The target was a Zn-dependent hydrolase of the beta-lactamase fold from Eubacteriales: MEIAWLGHSSFLIKDSRNRLILTDPFNDQVGYETYKGNANFVTISHSHFDHAYTDEVKGNPKIINTPGNYNFDDLNIIGVNSYHDKQLGAVRGKNIIFIIEVDGYRICHLGDLGYILSDEEVTALGAIDVLLVPVGGNFTINGVEAKKLCEKINSHLIIPMHYKTPLLSFPIDGVENFISAIKNGERLQNNTLKLESKLTENNNVKILTAN

The starting antibody Fv, numbered sequentially along each chain, was: VH: QVQLQQSDAELVKPGASVKISCKASGYTFTDYQMHWAKQKPEQGLEWIGYIIVVNGKTKYNEKFKGKATLTADKSSSTAYMQLNSLTSEDSAVYFCKREMDGHWGQGTTLTVSS VL: DIQMTQSPASLSVSVGETVTITCRASENINLYIAWYQQKQGKSPQLLVYATDILEDGVPSRFSGSGSGTQYSLKINSLQSEDFGSYYCQHYSRLPQTFGGGTRLEIK

A model of the two together, with the target as the first chain:
């Protein structure tokens, strides 16, 4: 299966059956090219414009924007309640963590998580193969907080998201604080990872390039 | 120190064109978007658009499509806004600004007068 | 386009008073609002972004709050350097738009 970073918190996941799962599509204020292709499923962690713009998405996708278990044959999508701040959502609102079970992988998209999960919350996620983690601060956990959370979750693969790049219009942190804190990371020249075998390393950080 | 230095005030005739410059210093010019805004003396501020300096892509407020053209010269760290087919409604102070992070140019006053 | 309705249009107050300026958005802007101060003949200066995050160097007497369509900038214990014009701006989607402004004057 393939994971492509489209920028910000948006990923396009293509499974072995050629199903397309799109996370947190954004509008044209964000700065990256908006997604105009097909999707079978769209996950939306919360209703902000930078995570919930579906107007240009084709293919009449199933929109998943509430917590719960969503089963589609050999594809499962699990939405878990969380918060976009450190105050139980009182300031920034709710956030849905999505776990996408496909092709034998458990992919966790943290959305705009605003706090470090408790040990009980981490246990409730289960084993995670690929972690998509916000690192930009301000509306989300920052790079140092993200490092602490990555160590608690202990996934095999980590892809930072939701951070400042030359294309992004928001005043948030770059990825550098996260890289410095976790002391790990391979910067890739493309936006896509292809996963074909069982992941065995822990906390292996890959920094994708959005187009 | 981040600094955005704009070109001097312009007095021009209706129907002419003008090109306002915004020279950036104190940061890596290609790492940020450059935005532009218009302010009339008795009216509020209006967002014109932005340019992504690294790749040259632009977005415009629909109100300013065809009126404004945004460009950037990486070698001189200078952003430009060209205003075409000027009318008295274009008389205003024009600002460049770096994204939403609080760095604005000093403004360029444009007066369109017959 | 999202319209930003700012109030009051002007306010005459004394040093040491507490001031609240409000902006109402015509649609939910999801906390994506910035506040600016502008002195006569100068460019706007960012005070607050993302509803409640103070720009570096801005005094803590400035604070922002709100959600949905209703947002506020509060100035506690007004100082003489705080007089001028204030603007809100949403950046929830394109085009970005500004409020009409609030002139804050010495009583």
């Amino acid at each position: 299966m393939e994971i492509a970073w489209l920028g910000h918190s948006s990923f396009l996941i293509k499974d072995s059956r050629n199903r397309l799962i799109l996370t947190d599509p954004f509008n044209d204020q964000v700065g990256y090219e908006t997604y105009k292709g097909n999707a079978n499923f769209v996950t939306i962690s919360h209703s902000h414009f930078d995570h919930a713009y579906t107007d240009e998405v084709k293919g009449n996708p199933k929109i998943i924007n509430t917590p719960g278990n969503y089963n589609f044959d050999d594809l499962n999508i699990i939405g878990v309640n969380s918060y976009h701040d450190k105050q139980l959502g009182a300031v920034r609102g709710k956030n849905i963590i999505f776990i996408i079970e496909v092709d034998g992988y458990r992919i966790c998209h943290l959305g705009d998580l605003g706090y470090i999960l408790s040990d009980e919350e981490v246990t409730a996620l289960g084993a995670i193969d690929v972690l998509l983690v916000p690192v930009g601060g301000n509306f989300t956990i920052n790079g140092v907080e993200a490092k602490k959370l990555c160590e608690k979750i202990n996934s095999h693969l980590i892809i930072p998201m939701h951070y400042k790049t030359p294309l992004l219009s928001f005043p948030i942190d770059g990825v550098e604080n996260f890289i410095s804190a976790i002391k790990n990371g391979e910067r890739l020249q493309n936006n896509t990872l292809k996963l074909e075998s069982k992941l065995t390393e822990n906390n292996n950080v890959k920094i994708l390039t959005a187009n | 120190q981040v600094q955005l230095q704009q070109s001097d005030a312009e007095l021009v005739k209706p129907g002419a064109s003008v090109k306002i410059s915004c020279k950036a210093s104190g940061y890596t010019f290609t790492d940020y978007q450059m935005h532009w805004a218009k302010q009339k003396p008795e009216q509020g501020l209006e967002w014109i658009g932005y340019i992504i300096v690294v790749n040259g892509k632009t977005k415009y407020n629909e109100k300013f499509k065809g009126k404004a053209t945004l460009t950037a010269d990486k070698s001189s760290s200078t952003a430009y806004m060209q205003l075409n087919s000027l009318t008295s409604e274009d008389s205003a102070v024009y600002f460049c600004k770096r994204e939403m992070d609080g760095h604005w140019g000093q403004g360029t006053t444009l007066t369109v007068s017959s | 386009d999202i319209q930003m309705t700012q109030s009051p249009a002007s306010l005459s107050v004394s040093v040491g008073e507490t001031v609240t300026i409000t902006c109402r958005a015509s649609e939910n802007i999801n906390l994506y609002i910035a506040w600016y101060q502008q002195k006569q003949g100068k460019s706007p200066q960012l005070l607050v972004y993302a509803t409640d995050i103070l720009e570096d160097g801005v005094p803590s007497r400035f604070s922002g709050s709100g959600s949905g369509t209703q947002y506020s900038l509060k100035i506690n214990s007004l100082q003489s350097e705080d007089f001028g014009s204030y603007y809100c701006q949403h950046y929830s989607r394109l085009p970005q738009t500004f409020g009409g402004g609030t002139r804050l004057e010495i009583k």

All structures and binding outcomes here were computed, not measured.

The first mutant combined VH isoleucine 52 to leucine, VH glutamate 99 to tryptophan and VL tyrosine 91 to proline. The original residues had, respectively, packed on the target's Leu167, formed a salt bridge with its Lys164 and packed on its Phe170. The predicted interface was far worse than that of the incumbent, the best design so far, and no reliable pose emerged. Losing a charge pair or forcing proline into a loop could each have been responsible.

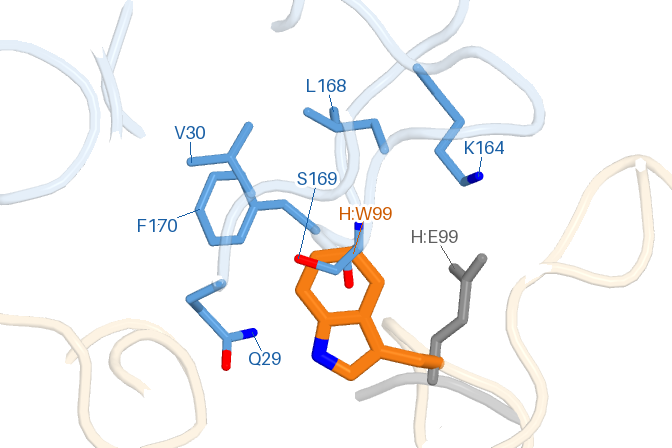
VH glutamate 99 to tryptophan, overlaid on the earlier pose near target Lys164, Ser169 and Phe170, with the old side chain gray, the new one orange and the target blue. Here and below, any dashes link polar atoms that lie close in one sampled model; the text counts only contacts that most of the models share.

Next came VL aspartate 52 to glutamate, at a salt bridge with the target's Arg92, and VL tyrosine 91 to leucine, at the contact with its Phe170. Per the model, binding moved downward. VL Glu52 only grazed target Val91 and VL Leu91 only grazed target Gln29, while VH Met100 picked up target Phe170. Keeping the negative charge had not kept the salt bridge, perhaps because the longer side chain misplaced it.

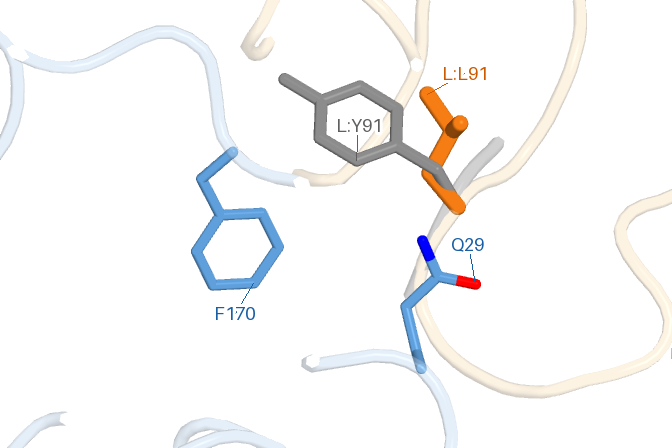
VL tyrosine 91 to leucine, with target Gln29 and Phe170.

VH isoleucine 52 to leucine was then paired with VL leucine 31 to isoleucine, at positions that rested on the target's Leu167 and Arg92, respectively. In the model, this appeared to impair binding. Both replacements kept their partners, and VL Ile53 and VL Leu94 even gained contacts, so the contacts did not explain the decline.

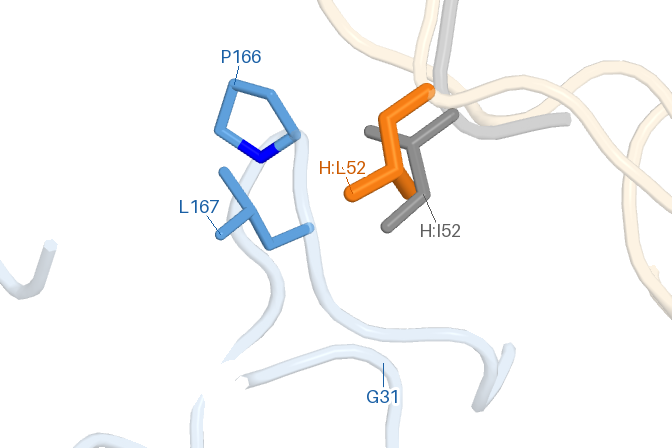
VH isoleucine 52 to leucine, with target Gly31, Pro166 and Leu167.

Another mutant carried VH valine 54 to tyrosine, VL asparagine 30 to histidine and VL leucine 94 to glutamine. VH Val54 had packed on the target's Pro166, VL Asn30 on its His48, and VL Leu94 on its Asp28 and Gln29. The predicted grip loosened greatly, and the Fv could not be placed with confidence. The larger rings may have crowded the interface, or glutamine may have packed less well than leucine.

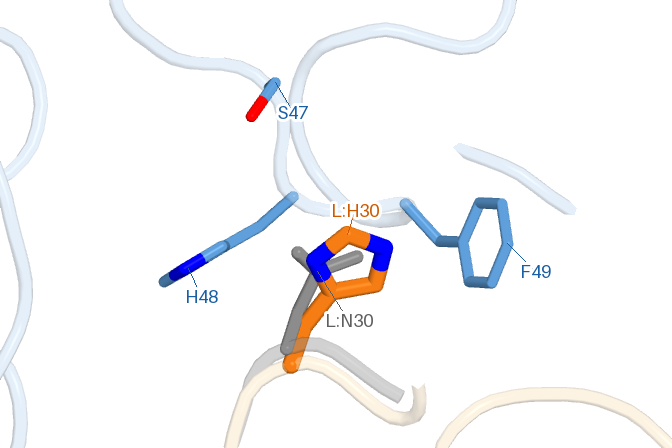
VL asparagine 30 to histidine, with target Ser47, His48 and Phe49.

VH tyrosine 50 to isoleucine was tried with VL isoleucine 53 to valine and VL serine 92 to asparagine. VH Tyr50 had brushed the target's Asp28 and Gly31, and VL Ile53 had packed on its Asn138. VL Ser92 had lain against target Phe49, with a backbone hydrogen bond to target Asn27. Modelled in complex, this mutant seemed a much weaker binder. Without a dependable pose, the cause remained unclear.

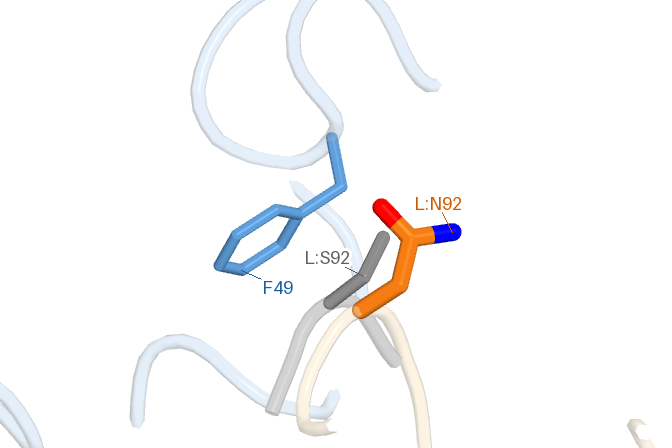
VL serine 92 to asparagine, with target Phe49.

VH glutamine 33 to methionine came with VL tyrosine 32 to arginine. The glutamine had hydrogen-bonded to the backbone of the target's Leu167 and packed on its Ser169. The tyrosine had packed on target His48, Phe49 and Phe139 and hydrogen-bonded to target Asp50. The pair yielded a far looser predicted binder, with no convincing pose. Methionine could not replace the amide's hydrogen bond, and arginine may have been unwelcome near target Arg92.

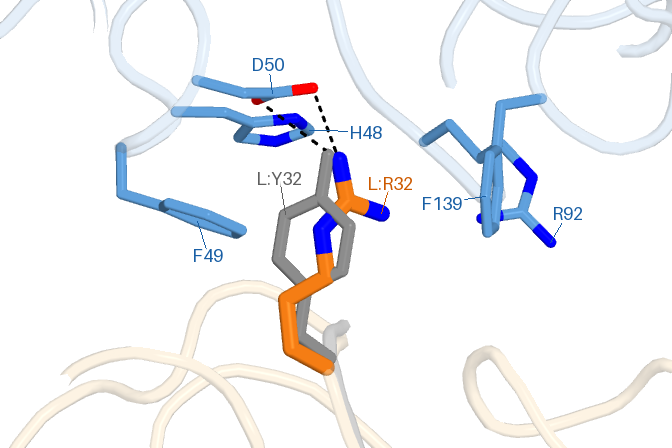
VL tyrosine 32 to arginine, with target His48, Phe49, Asp50, Arg92 and Phe139.

The next mutations were all in VL: asparagine 30 to aspartate, tyrosine 32 to glutamine and alanine 50 to glutamate. The first two sat against the target's His48, while the alanine had packed on its Phe139 and made a backbone hydrogen bond to its Arg92. The predicted interface was likely better, and this mutant became the incumbent. VL Asp30 added a hydrogen bond to target His48, VL Glu50 formed a salt bridge with target Arg92, and VL Ile53 shifted from target Asn138 to Phe139. VL Gln32 made no lasting contact, so the new acids may have outweighed the loss of the ring.

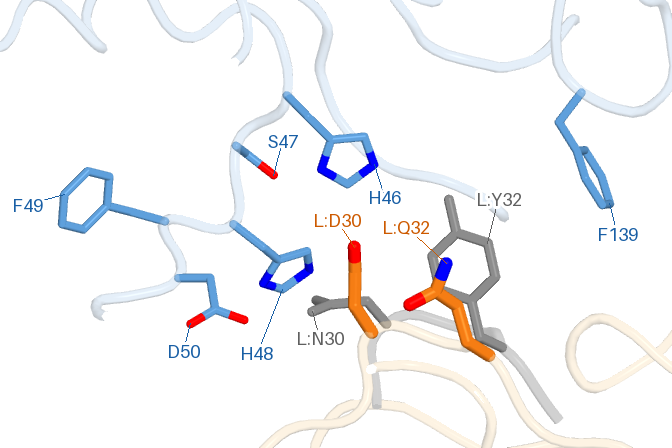
VL tyrosine 32 to glutamine and asparagine 30 to aspartate, with target His48, Phe49, Asp50 and Phe139.

VH isoleucine 52 to valine, on its own, trimmed the side chain lying against the target's Leu167. Computed binding fell relative to the incumbent. Valine still reached that leucine, but VL Asp30 lost its hydrogen bond to target His48 and VL Leu31 left target Arg92. Since leucine had also appeared only in poorer mutants, the site probably preferred isoleucine's particular length and branching.

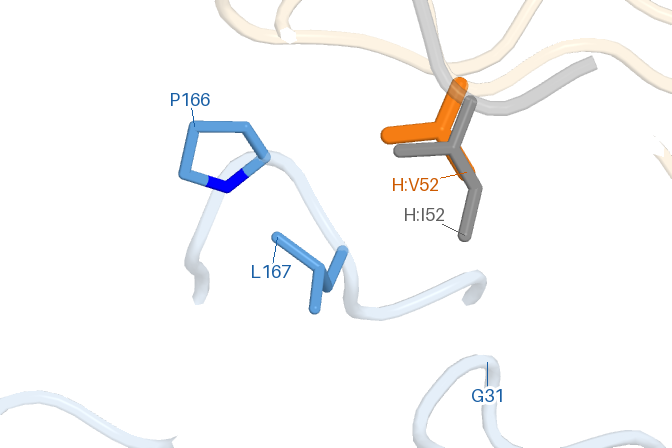
VH isoleucine 52 to valine, with target Gly31, Pro166 and Leu167.

VL tyrosine 91 to phenylalanine removed the hydroxyl from a ring that by now only skimmed the target's Gln29. The modelled change appeared to enhance binding and was carried forward. VL Phe91 lightly touched target Gln29 and Phe49, and VL Gln32 settled onto Phe49, although VL Asp30 lost its hydrogen bond to target His48. The ring may have helped shape the surrounding surface, doing so better without a polar tip.

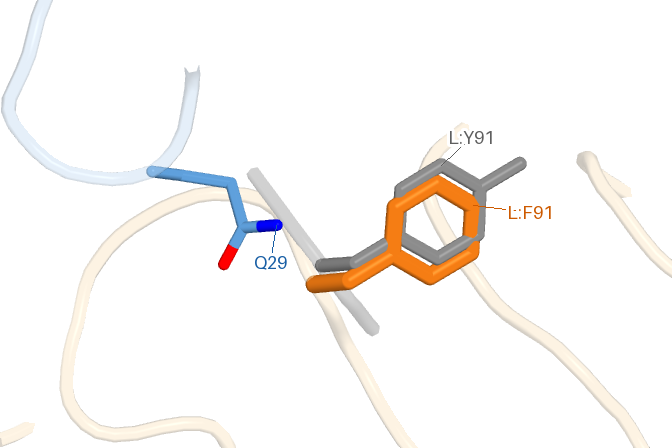
VL tyrosine 91 to phenylalanine, with target Gln29.

VH lysine 57 to arginine was combined with VL aspartate 30 to proline and VL aspartate 52 to glycine. The old residues had, in turn, formed a salt bridge with the target's Glu33, packed on its His48 and formed a salt bridge with its Arg92. The predicted grip stayed about as it was, and the incumbent stood. VH Arg57 kept its salt bridge and added a hydrogen bond to the backbone of target Gly31. VL Pro30 still packed on target His48, while VL Gly52 lost contact. Gains may have offset losses, or VL Glu50 may have sufficed as a partner for target Arg92.

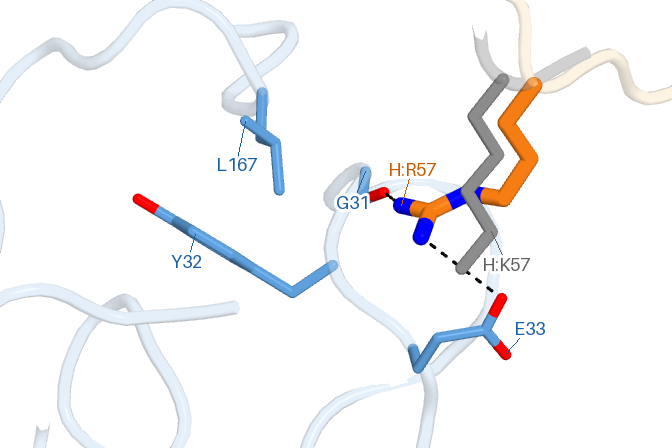
VH lysine 57 to arginine, with target Gly31, Tyr32, Glu33 and Leu167.

VL glutamate 50 to alanine was then tested with VL phenylalanine 91 to threonine. The glutamate had paired with the target's Arg92 and hydrogen-bonded to its Asn138, and the ring had grazed its Gln29 and Phe49. In complex, the mutant was predicted to be a weaker binder. VL Ala50 merely packed on target Phe139, and VL Thr91 just reached target Gln29. The loss of the acid, the ring or both could have explained it.

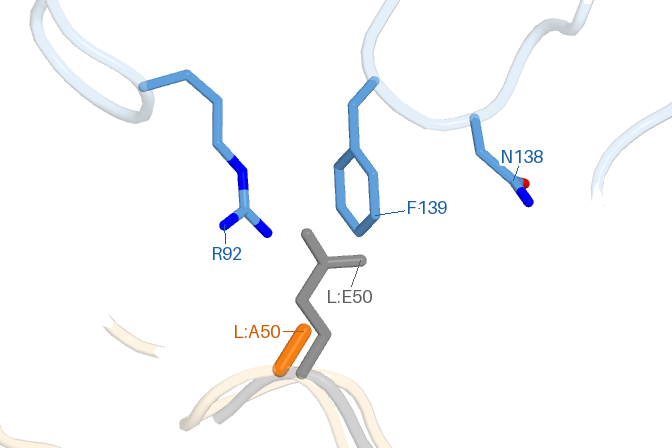
VL glutamate 50 to alanine, with target Arg92, Asn138 and Phe139.

VH tyrosine 50 to arginine accompanied VL glutamine 32 to phenylalanine. The tyrosine had been in marginal contact with the target's Asp28 and Gly31, and the glutamine had packed on its Phe49. These mutations yielded a tighter predicted binder, which became the incumbent. VL Phe32 packed on target His48 and VL Ser92 regained target Phe49, while VH Arg50 remained marginal. Restored aromatic packing was a plausible reason, though attraction between the arginine and target Asp28 could also have contributed.

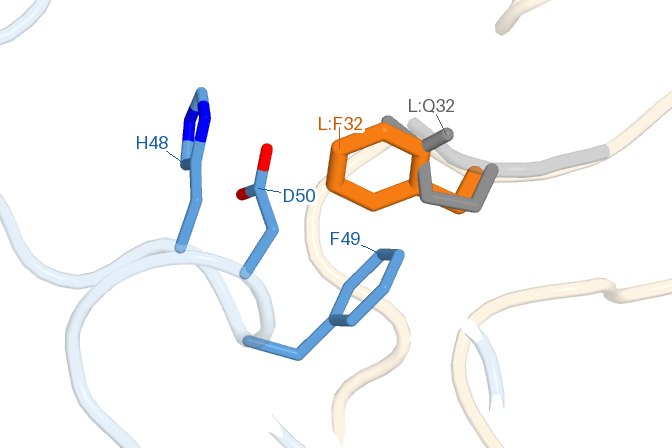
VL glutamine 32 to phenylalanine, with target His48, Phe49 and Asp50.

VH aspartate 31 to glutamate lengthened a residue whose backbone hydrogen-bonded to the target's Lys164. The predicted interface was about equal to the incumbent's, and the mutation was not kept. The hydrogen bond persisted, presumably because it did not depend on side-chain length.

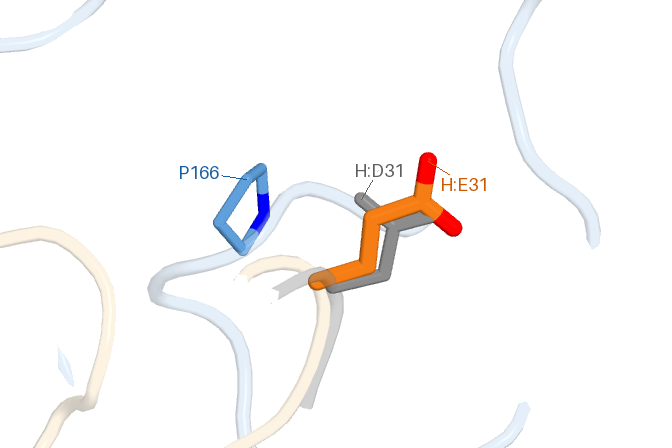
VH aspartate 31 to glutamate, with target Pro166.

VH glutamine 33 to isoleucine was paired with VH asparagine 55 to phenylalanine. The glutamine had bonded to the backbone of the target's Leu167 and packed on its Ser169, while the asparagine had only brushed Leu167. According to the model, binding dropped sharply. VH Phe55 packed on target Leu167 and VH Ile33 on target Ser169, but the hydrogen bond was gone and VH Glu99 no longer packed on that serine. As with methionine earlier, a nonpolar residue at VH 33 may have left the target's backbone without a partner, though neither was tested alone.

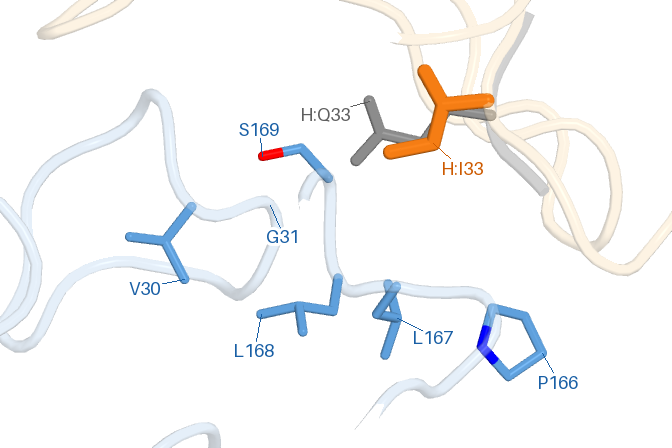
VH glutamine 33 to isoleucine, with target Pro166, Leu167, Leu168 and Ser169.

VH threonine 30 to glycine removed a side chain at a position that scarcely met the target's Pro166. This appeared to leave modelled binding essentially unaffected, and the incumbent stood. The glancing contact remained, suggesting that the threonine had contributed little.

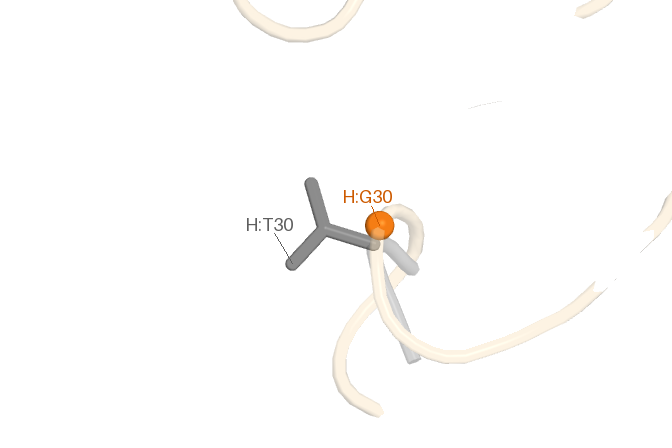
VH threonine 30 to glycine, with no target residue close enough to be drawn.

The best design overall carried VH tyrosine 50 to arginine and, in VL, asparagine 30 to aspartate, tyrosine 32 to phenylalanine, alanine 50 to glutamate and tyrosine 91 to phenylalanine. It had a confidently modelled interface and was predicted to bind far better than the starting Fv.

Its sequence was: VH: QVQLQQSDAELVKPGASVKISCKASGYTFTDYQMHWAKQKPEQGLEWIGRIIVVNGKTKYNEKFKGKATLTADKSSSTAYMQLNSLTSEDSAVYFCKREMDGHWGQGTTLTVSS VL: DIQMTQSPASLSVSVGETVTITCRASENIDLFIAWYQQKQGKSPQLLVYETDILEDGVPSRFSGSGSGTQYSLKINSLQSEDFGSYYCQHFSRLPQTFGGGTRLEIK

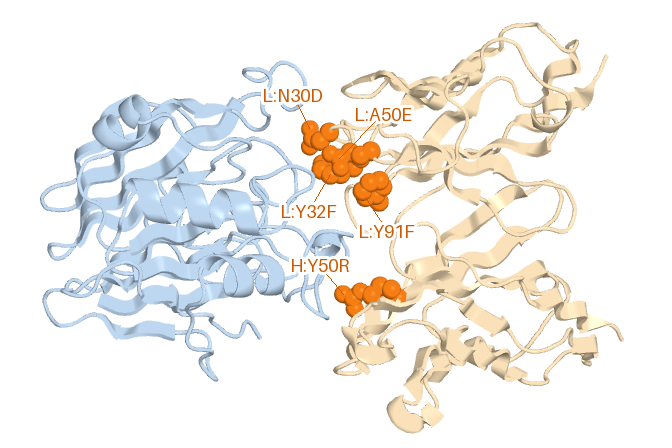
The whole final complex, with the target pale blue, the binder pale orange and side chains that differ from the start as orange spheres.

The predictions favored a VH that held the target's loop from Lys164 to Pro171, with an acid at VH 99 for Lys164, glutamine at VH 33 for the Leu167 backbone, isoleucine at VH 52 for its side chain and a compact valine at VH 54 for Pro166. VH 30 and 31 tolerated the changes tried.

In VL, they favored phenylalanines at 32 and 91 and aspartate at 30, near the target's His48 and Phe49, with VL Ser92, Leu94 and Gln96 retained against target Asn27 to Gln29. They also favored acids near the target's Arg92, although in the final model VL Asp52 supplied that salt bridge while VL Glu50 packed on target Phe139 alongside VL Tyr49 and Ile53.

The clearest warning was against shortening VH Ile52. Nonpolar residues at VH 33, tryptophan at VH 99, arginine at VL 32 and nonaromatic residues at VL 91 also looked worth avoiding, though each was tested only alongside other mutations.